# Tuning a nanobody against Parafrankia AlpA

The starting design is a nanobody (VHH) that sits across a loop-rich surface of AlpA, a predicted DNA-binding transcriptional regulator from Parafrankia.

Target sequence: MKDDPAENSPGDSPEQAPVQLSSVGYVMHALGVSRTRAYYITDRHVGEKAFPLPFGVLYQGAGDTDRKHARVWLRSDVDAWLDRHHAGWRDTVDT

Starting nanobody: QVQLVESGGGLVQPGRSLRLSCAASGYSVEFYSNAWYRQAPGKQRELVASISSSGYTDYADSVKGRFTISRDNGKNTVYLQMNSLKPEDTAVYYCNVGGRQYWGQGTQVTVSS

Here is the predicted structure of the unmutated complex.
């Protein structure tokens, strides 16, 4: 008996989900720290504690004077970094 | 696909200078912290210098005043200027970004009479 399965069965085929990105604000929330501290964490650590490489940089519009770039990271990279260096971070934010 | 390629190492006499280069691809050196590490035979790898995306620099005490980290964003390259070299600076020097995830293959610096 030959079973002829559909090549694109709806329930078995993964639908492409949008890439989930995060910002410095995600780090602020996850760790409960100030914006200044989150910028330090995402920029100044090196070696074992270095924050992940950004996925990209967003321009925030014309007329900005301070190089209006926002670094963005893959959320999965940030979560993995948090798991390694701040174990239990999910429990803290879930209360 | 981040790649880091170090160059500029060599054999030099004590008191001389070398400039190491780290040519980066797959990211912009402007937007992330870059670091130089070194490892002498039988020793642990140690941080030598770092430069943050904002341009803040930091140095190991053993090299302060002699080494300078810098970058050229147009060439996407990070530099380590090493002046007044000592035999104790003999090591393989590595460029690093992304913590331990992205390393170059290293360049040998040997300071010897």
């Amino acid at each position: 008996m030959k079973d002829d399965p559909a090549e694109n069965s709806p329930g078995d085929s993964p639908e492409q989900a949008p890439v989930q990105l995060s910002s410095v604000g995600y780090v602020m929330h996850a760790l409960g720290v100030s914006r200044t501290r989150a910028y330090y964490i995402t920029d100044r650590h090196v070696g074992e504690k270095a924050f992940p490489l950004p996925f990209g940089v967003l321009y925030q519009g014309a007329g900005d004077t301070d190089r209006k770039h926002a670094r963005v990271w893959l959320r999965s990279d940030v979560d993995a970094w948090l798991d390694r260096h701040h174990a239990g971070w999910r429990d803290t934010v879930d209360t | 696909q981040v790649q880091l390629v170090e160059s500029g190492g060599g054999l030099v006499q004590p008191g001389r200078s070398l400039r190491l280069s780290c040519a980066a691809s797959g990211y912009s050196v402007e937007f992330y912290s870059n670091a130089w590490y070194r490892q002498a035979p039988g020793k642990q790898r140690e941080l030598v210098a770092s430069i943050s995306s904002s341009g803040y620099t930091d140095y190991a005490d053993s090299v302060k005043g002699r080494f300078t980290i810098s970058r050229d964003n147009g060439k996407n390259t990070v530099y380590l200027q090493m002046n007044s070299l000592k035999p104790e600076d003999t090591a393989v020097y590595y460029c690093n970004v992304g913590g331990r995830q992205y390393w170059g293959q290293g360049t040998q610096v040997t300071v010897s009479s």

Residues are numbered sequentially along each chain, not by an antibody scheme. In the nanobody's CDR1, F31 rests on target V57 and H69, while Y32 lies along target F51 to P54. In CDR2, S52, S53 and S54 hydrogen-bond to target D43, and Y56 meets target R44. Framework residues Y37 and L47 reach target G47 and V46, respectively. In CDR3, R100 forms a salt bridge with target E48, and Y102 leans on target L53.

All structures and outcomes here come from comparing computer models of the interface, not from measurements. Each mutant is built from and compared with the parent sequence, the best design so far.

## 1. N96Y

N96Y is predicted to bind more weakly. In the parent, N96 of CDR3 only grazes target G47. The mutant cannot be placed reliably, so its contacts are unknown, but a bulky ring may not fit so near the target loop.

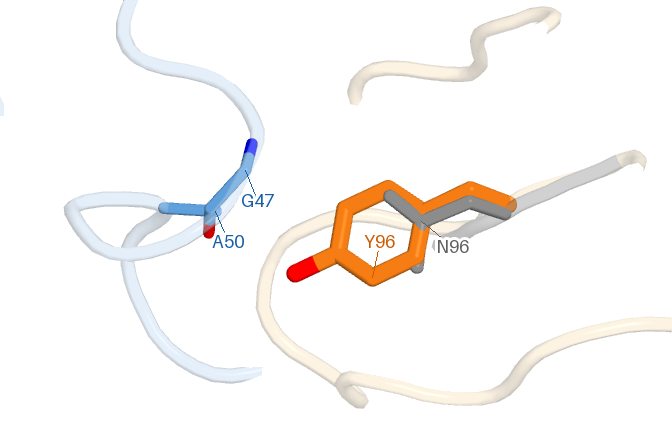
N96Y overlaid on the parent's pose near target G47 and A50, with the old side chain gray, the new one orange and target residues blue. These views use one predicted model apiece and draw its polar contacts as dashes; a bond that most other predictions lack is treated as absent in the text.

## 2. Y32K

With Y32K, predicted affinity decreases. The CDR1 tyrosine packs against target F51, P52, L53 and P54 and hydrogen-bonds to the F51 backbone. The mutant's pose is uncertain, but flexible, charged lysine is probably a poor match for this largely nonpolar stretch.

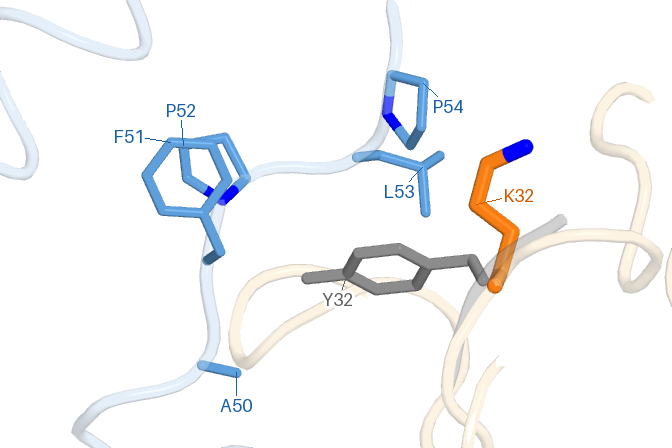
Y32K overlaid on the parent's pose beside target A50 to P54.

## 3. Y32F

Y32F also lowers predicted affinity, and yields no dependable pose. Phenylalanine keeps the ring but lacks the hydroxyl, which suggests that the hydrogen bond to the target's F51 backbone matters alongside packing.

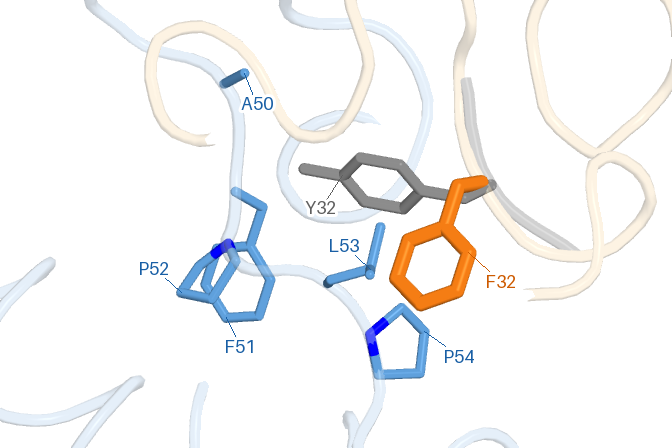
Y32F overlaid on the parent's pose along target A50 to P54.

## 4. Y27Q and S54D

The Y27Q, S54D mutant is predicted to bind more weakly, with its placement unresolved. Y27 in CDR1 has no persistent target contact here, whereas S54 in CDR2 hydrogen-bonds to target D43. Aspartate could repel that like-charged partner, though the two mutations cannot be separated.

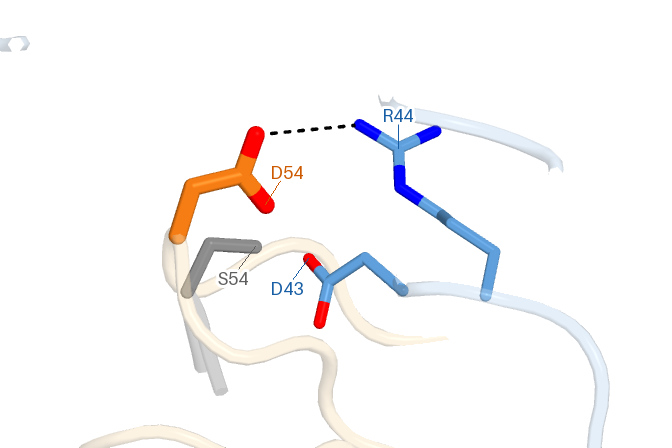
S54D beside target D43 and R44.

## 5. S33Q

S33Q is predicted to bind more tightly. The CDR1 serine hydrogen-bonds to the backbone of target D43, while glutamine bonds to the backbone of H45 instead. Its longer side chain may reach the loop with better geometry. This mutant becomes the parent sequence.

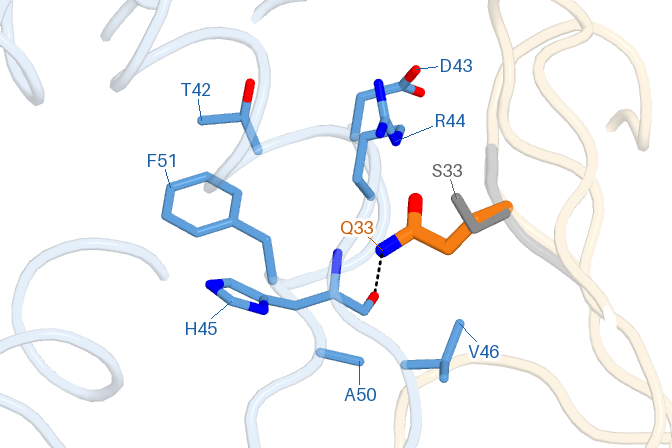
S33Q among target T42 to V46, A50 and F51.

## 6. S50G

Predicted affinity decreases sharply with S50G. S50 in CDR2 merely brushes target V46, and the mutant has no reliable pose, so contacts do not explain the loss. Glycine might loosen the strand that supports CDR2.

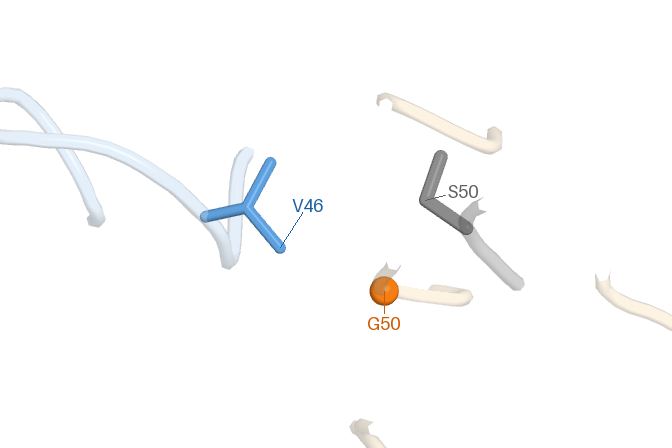
S50G next to target V46.

## 7. Y56F and G99N

Together, Y56F and G99N increase predicted affinity. In CDR2, F56 gives up tyrosine's hydrogen bond to target R44 but still packs against it. In CDR3, N99 skims target G47 and A50, as glycine did. Nanobody Q33 also gains packing on target V46, hinting at a snugger fit, though neither mutation can be credited alone. Both join the parent sequence.

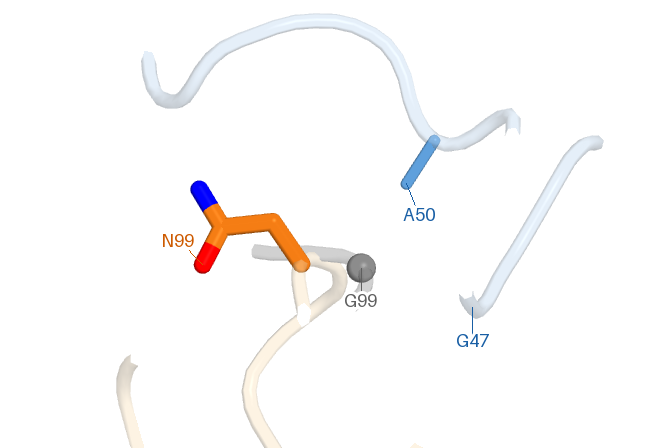
G99N near target G47 and A50.

## 8. S52E and N99I

Combining S52E with N99I gives a mutant predicted to bind much more weakly. No trustworthy pose emerges. Nanobody S52 both packs against and hydrogen-bonds to target D43, so glutamate could bring crowding and repulsion. Replacing the lightly touching N99 with branched isoleucine may also contribute.

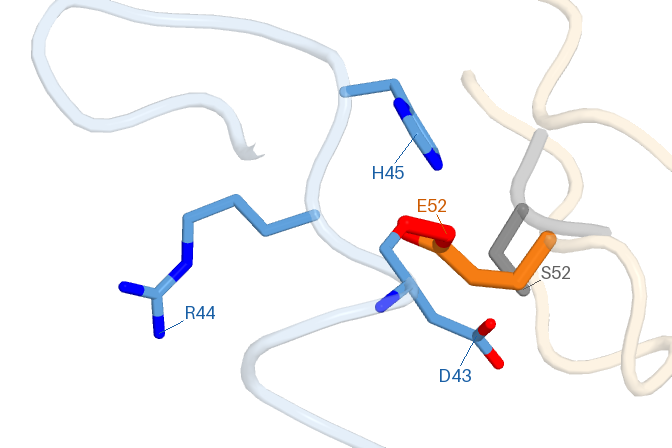
S52E facing target D43, R44 and H45.

## 9. S52K and N99L

S52K with N99L likewise causes a large decrease in predicted affinity and leaves the pose uncertain. Lysine could in principle pair with target D43, yet this mutant also fares badly. Limited room at nanobody position 52 would explain both results, but so would a poor fit for hydrophobic side chains at 99.

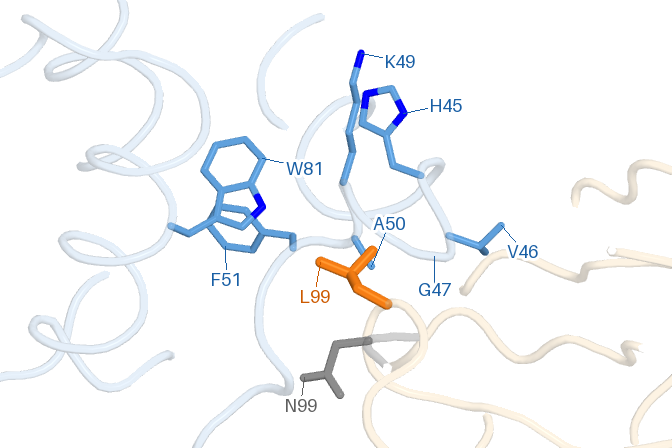
N99L overlaid on the parent's pose, with nearby target residues including G47, A50, F51 and W81.

## 10. S54V

S54V is predicted to bind far more weakly. In the parent, S54 hydrogen-bonds to target D43 through both backbone and side chain. The mutant cannot be positioned with confidence, but valine has no hydroxyl and would probably press a branched, nonpolar group against the carboxylate.

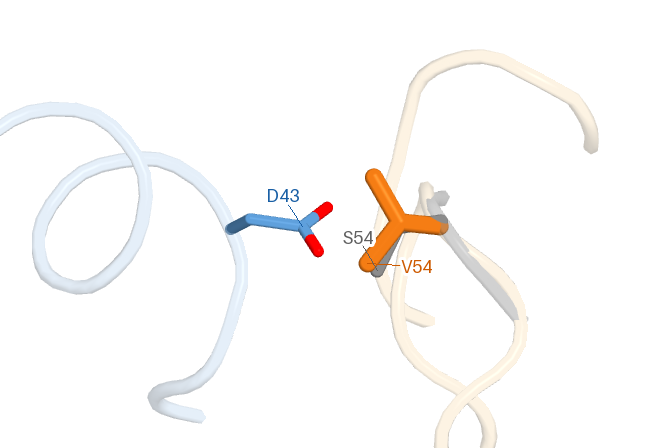
S54V overlaid on the parent's pose at target D43.

## 11. S52T and S54T

Predicted affinity decreases steeply for the S52T, S54T pair, again without a settled pose. Threonine preserves the hydroxyl that each serine offers target D43, but adds a methyl branch. That suggests a tight space at one or both positions.

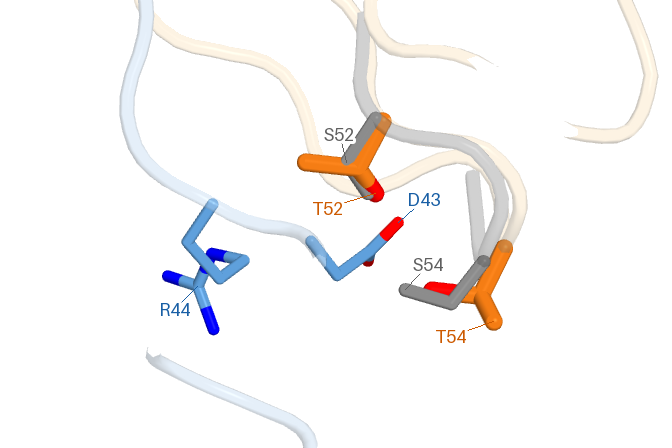
S52T and S54T overlaid on the parent's pose near target D43 and R44.

## 12. Y32F

On the current parent, Y32F is predicted to bind much more weakly, and its placement is unclear. As in mutant 3, the hydroxyl that bonds to the target's F51 backbone is gone. The mutations adopted since then evidently do not compensate.

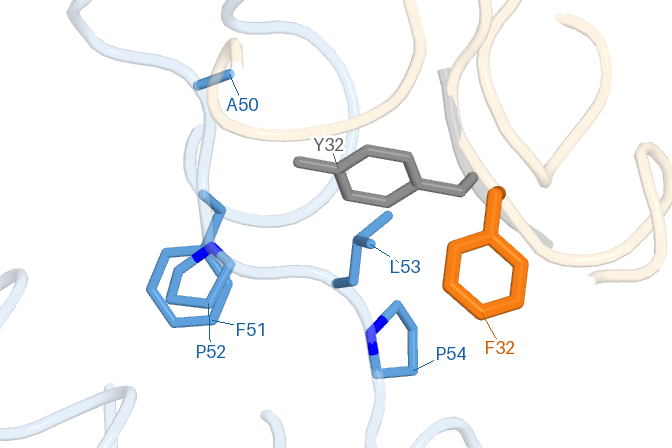
Y32F beside target A50 to P54.

## 13. Y32V

Y32V decreases predicted affinity. Valine still packs on target L53 and P54, but loses the F51 hydrogen bond and the packing on F51 and P52. Nanobody Y27, which touches target L53 in this parent, loses that contact too. Taken together, the substitutions suggest that position 32 needs tyrosine's combination of ring and hydroxyl.

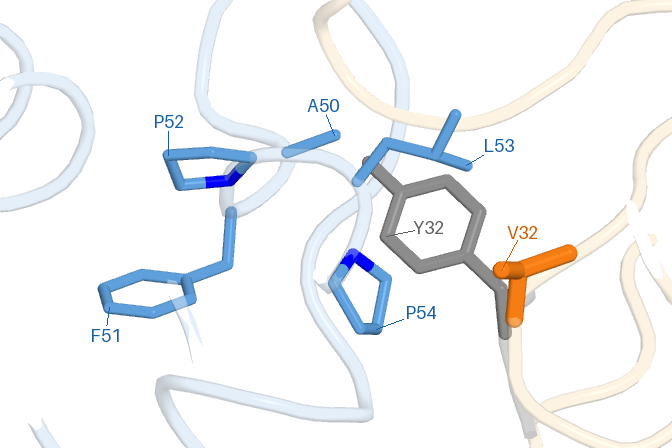
Y32V alongside target A50 to P54.

## 14. S52A and R100P

The S52A, R100P mutant is predicted to bind more tightly. A52 packs on target D43 without serine's hydrogen bond, so small size may matter more here than polarity. R100 has only marginal contact with target E48 in this parent, and P100 grazes L53 instead.

Nearby, nanobody N99 gains a hydrogen bond to the target's A50 backbone and a backbone-to-backbone bond with L53, while nanobody Q101 packs on target G47. Proline may hold CDR3 in a suitable shape, although its effect is not isolated. Both mutations are carried forward.

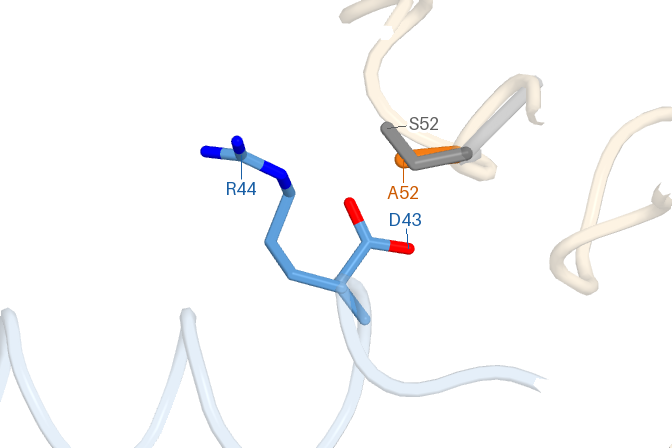
S52A next to target D43 and R44.

## 15. Y102M

Predicted affinity increases with Y102M. The CDR3 tyrosine by now only brushes target L53, and methionine makes no lasting target contact. Nanobody N99 gains packing on target F51 while Q101 loses G47, so the benefit may come indirectly from the loop resettling. The parent sequence takes on M102.

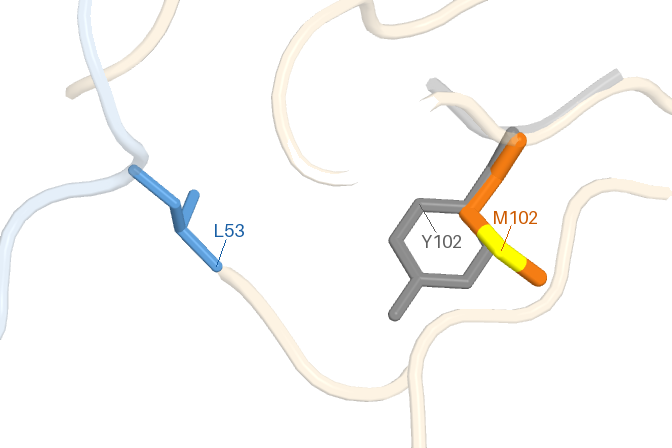
Y102M near target L53.

## 16. Y27I and F56W

Y27I together with F56W is predicted to bind far more weakly, with no credible pose. Nanobody Y27 packs on target L53, and F56 on target R44. Isoleucine may fall short of its partner, or tryptophan may be too bulky; this mutant cannot tell us which.

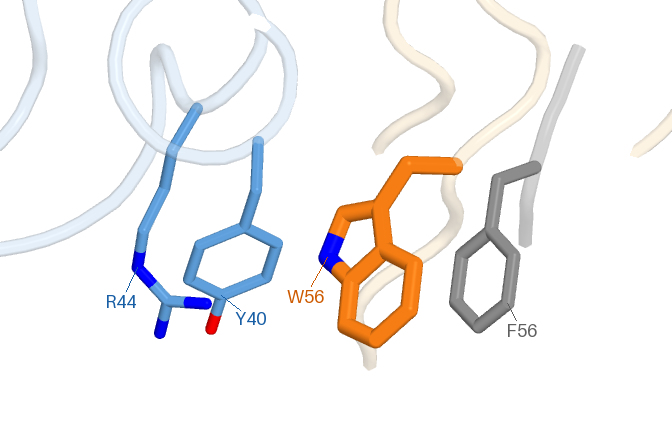
F56W beside target Y40 and R44.

## The resulting design

The best design is mutant 15, carrying S33Q, S52A, Y56F, G99N, R100P and Y102M. It has a confidently modelled interface and is predicted to bind much more tightly than the starting nanobody.

Final sequence: QVQLVESGGGLVQPGRSLRLSCAASGYSVEFYQNAWYRQAPGKQRELVASIASSGFTDYADSVKGRFTISRDNGKNTVYLQMNSLKPEDTAVYYCNVGNPQMWGQGTQVTVSS

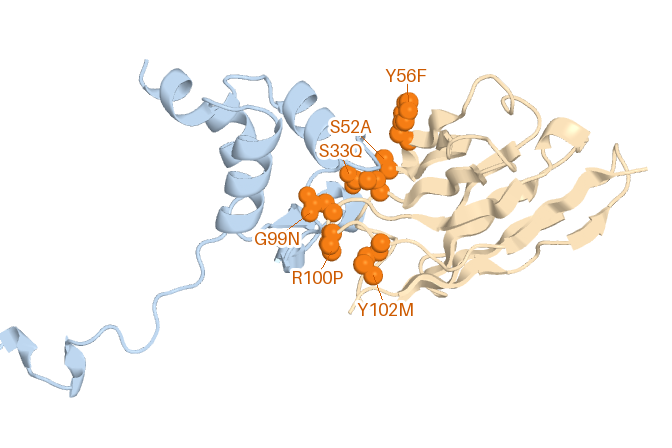
The final complex, with the target pale blue, the nanobody pale orange and side chains that differ from the start as orange spheres.

## What this target wants from a binder

Along target A50 to P54, the predictions favor packing combined with hydrogen bonds to the backbone. Tyrosine at nanobody position 32 supplies both, as does asparagine at 99 in a CDR3 carrying P100 and M102. Nanobody Y27 adds cover on target L53, and F31 on V57 and H69.

Around target D43, they favor small residues: alanine at nanobody position 52 and hydrogen-bonding serines at 53 and 54. Glutamine at 33 reaches the target's H45 backbone and joins nanobody A35 and L47 against target V46. Phenylalanine at 56 suffices to pack on target R44.

The models argue against replacing Y32 and against valine at 54, glycine at 50 or tyrosine at 96. Larger or charged side chains facing target D43, hydrophobic ones at 99 and the Y27I, F56W pair also look unfavorable, though that evidence comes from combined mutations.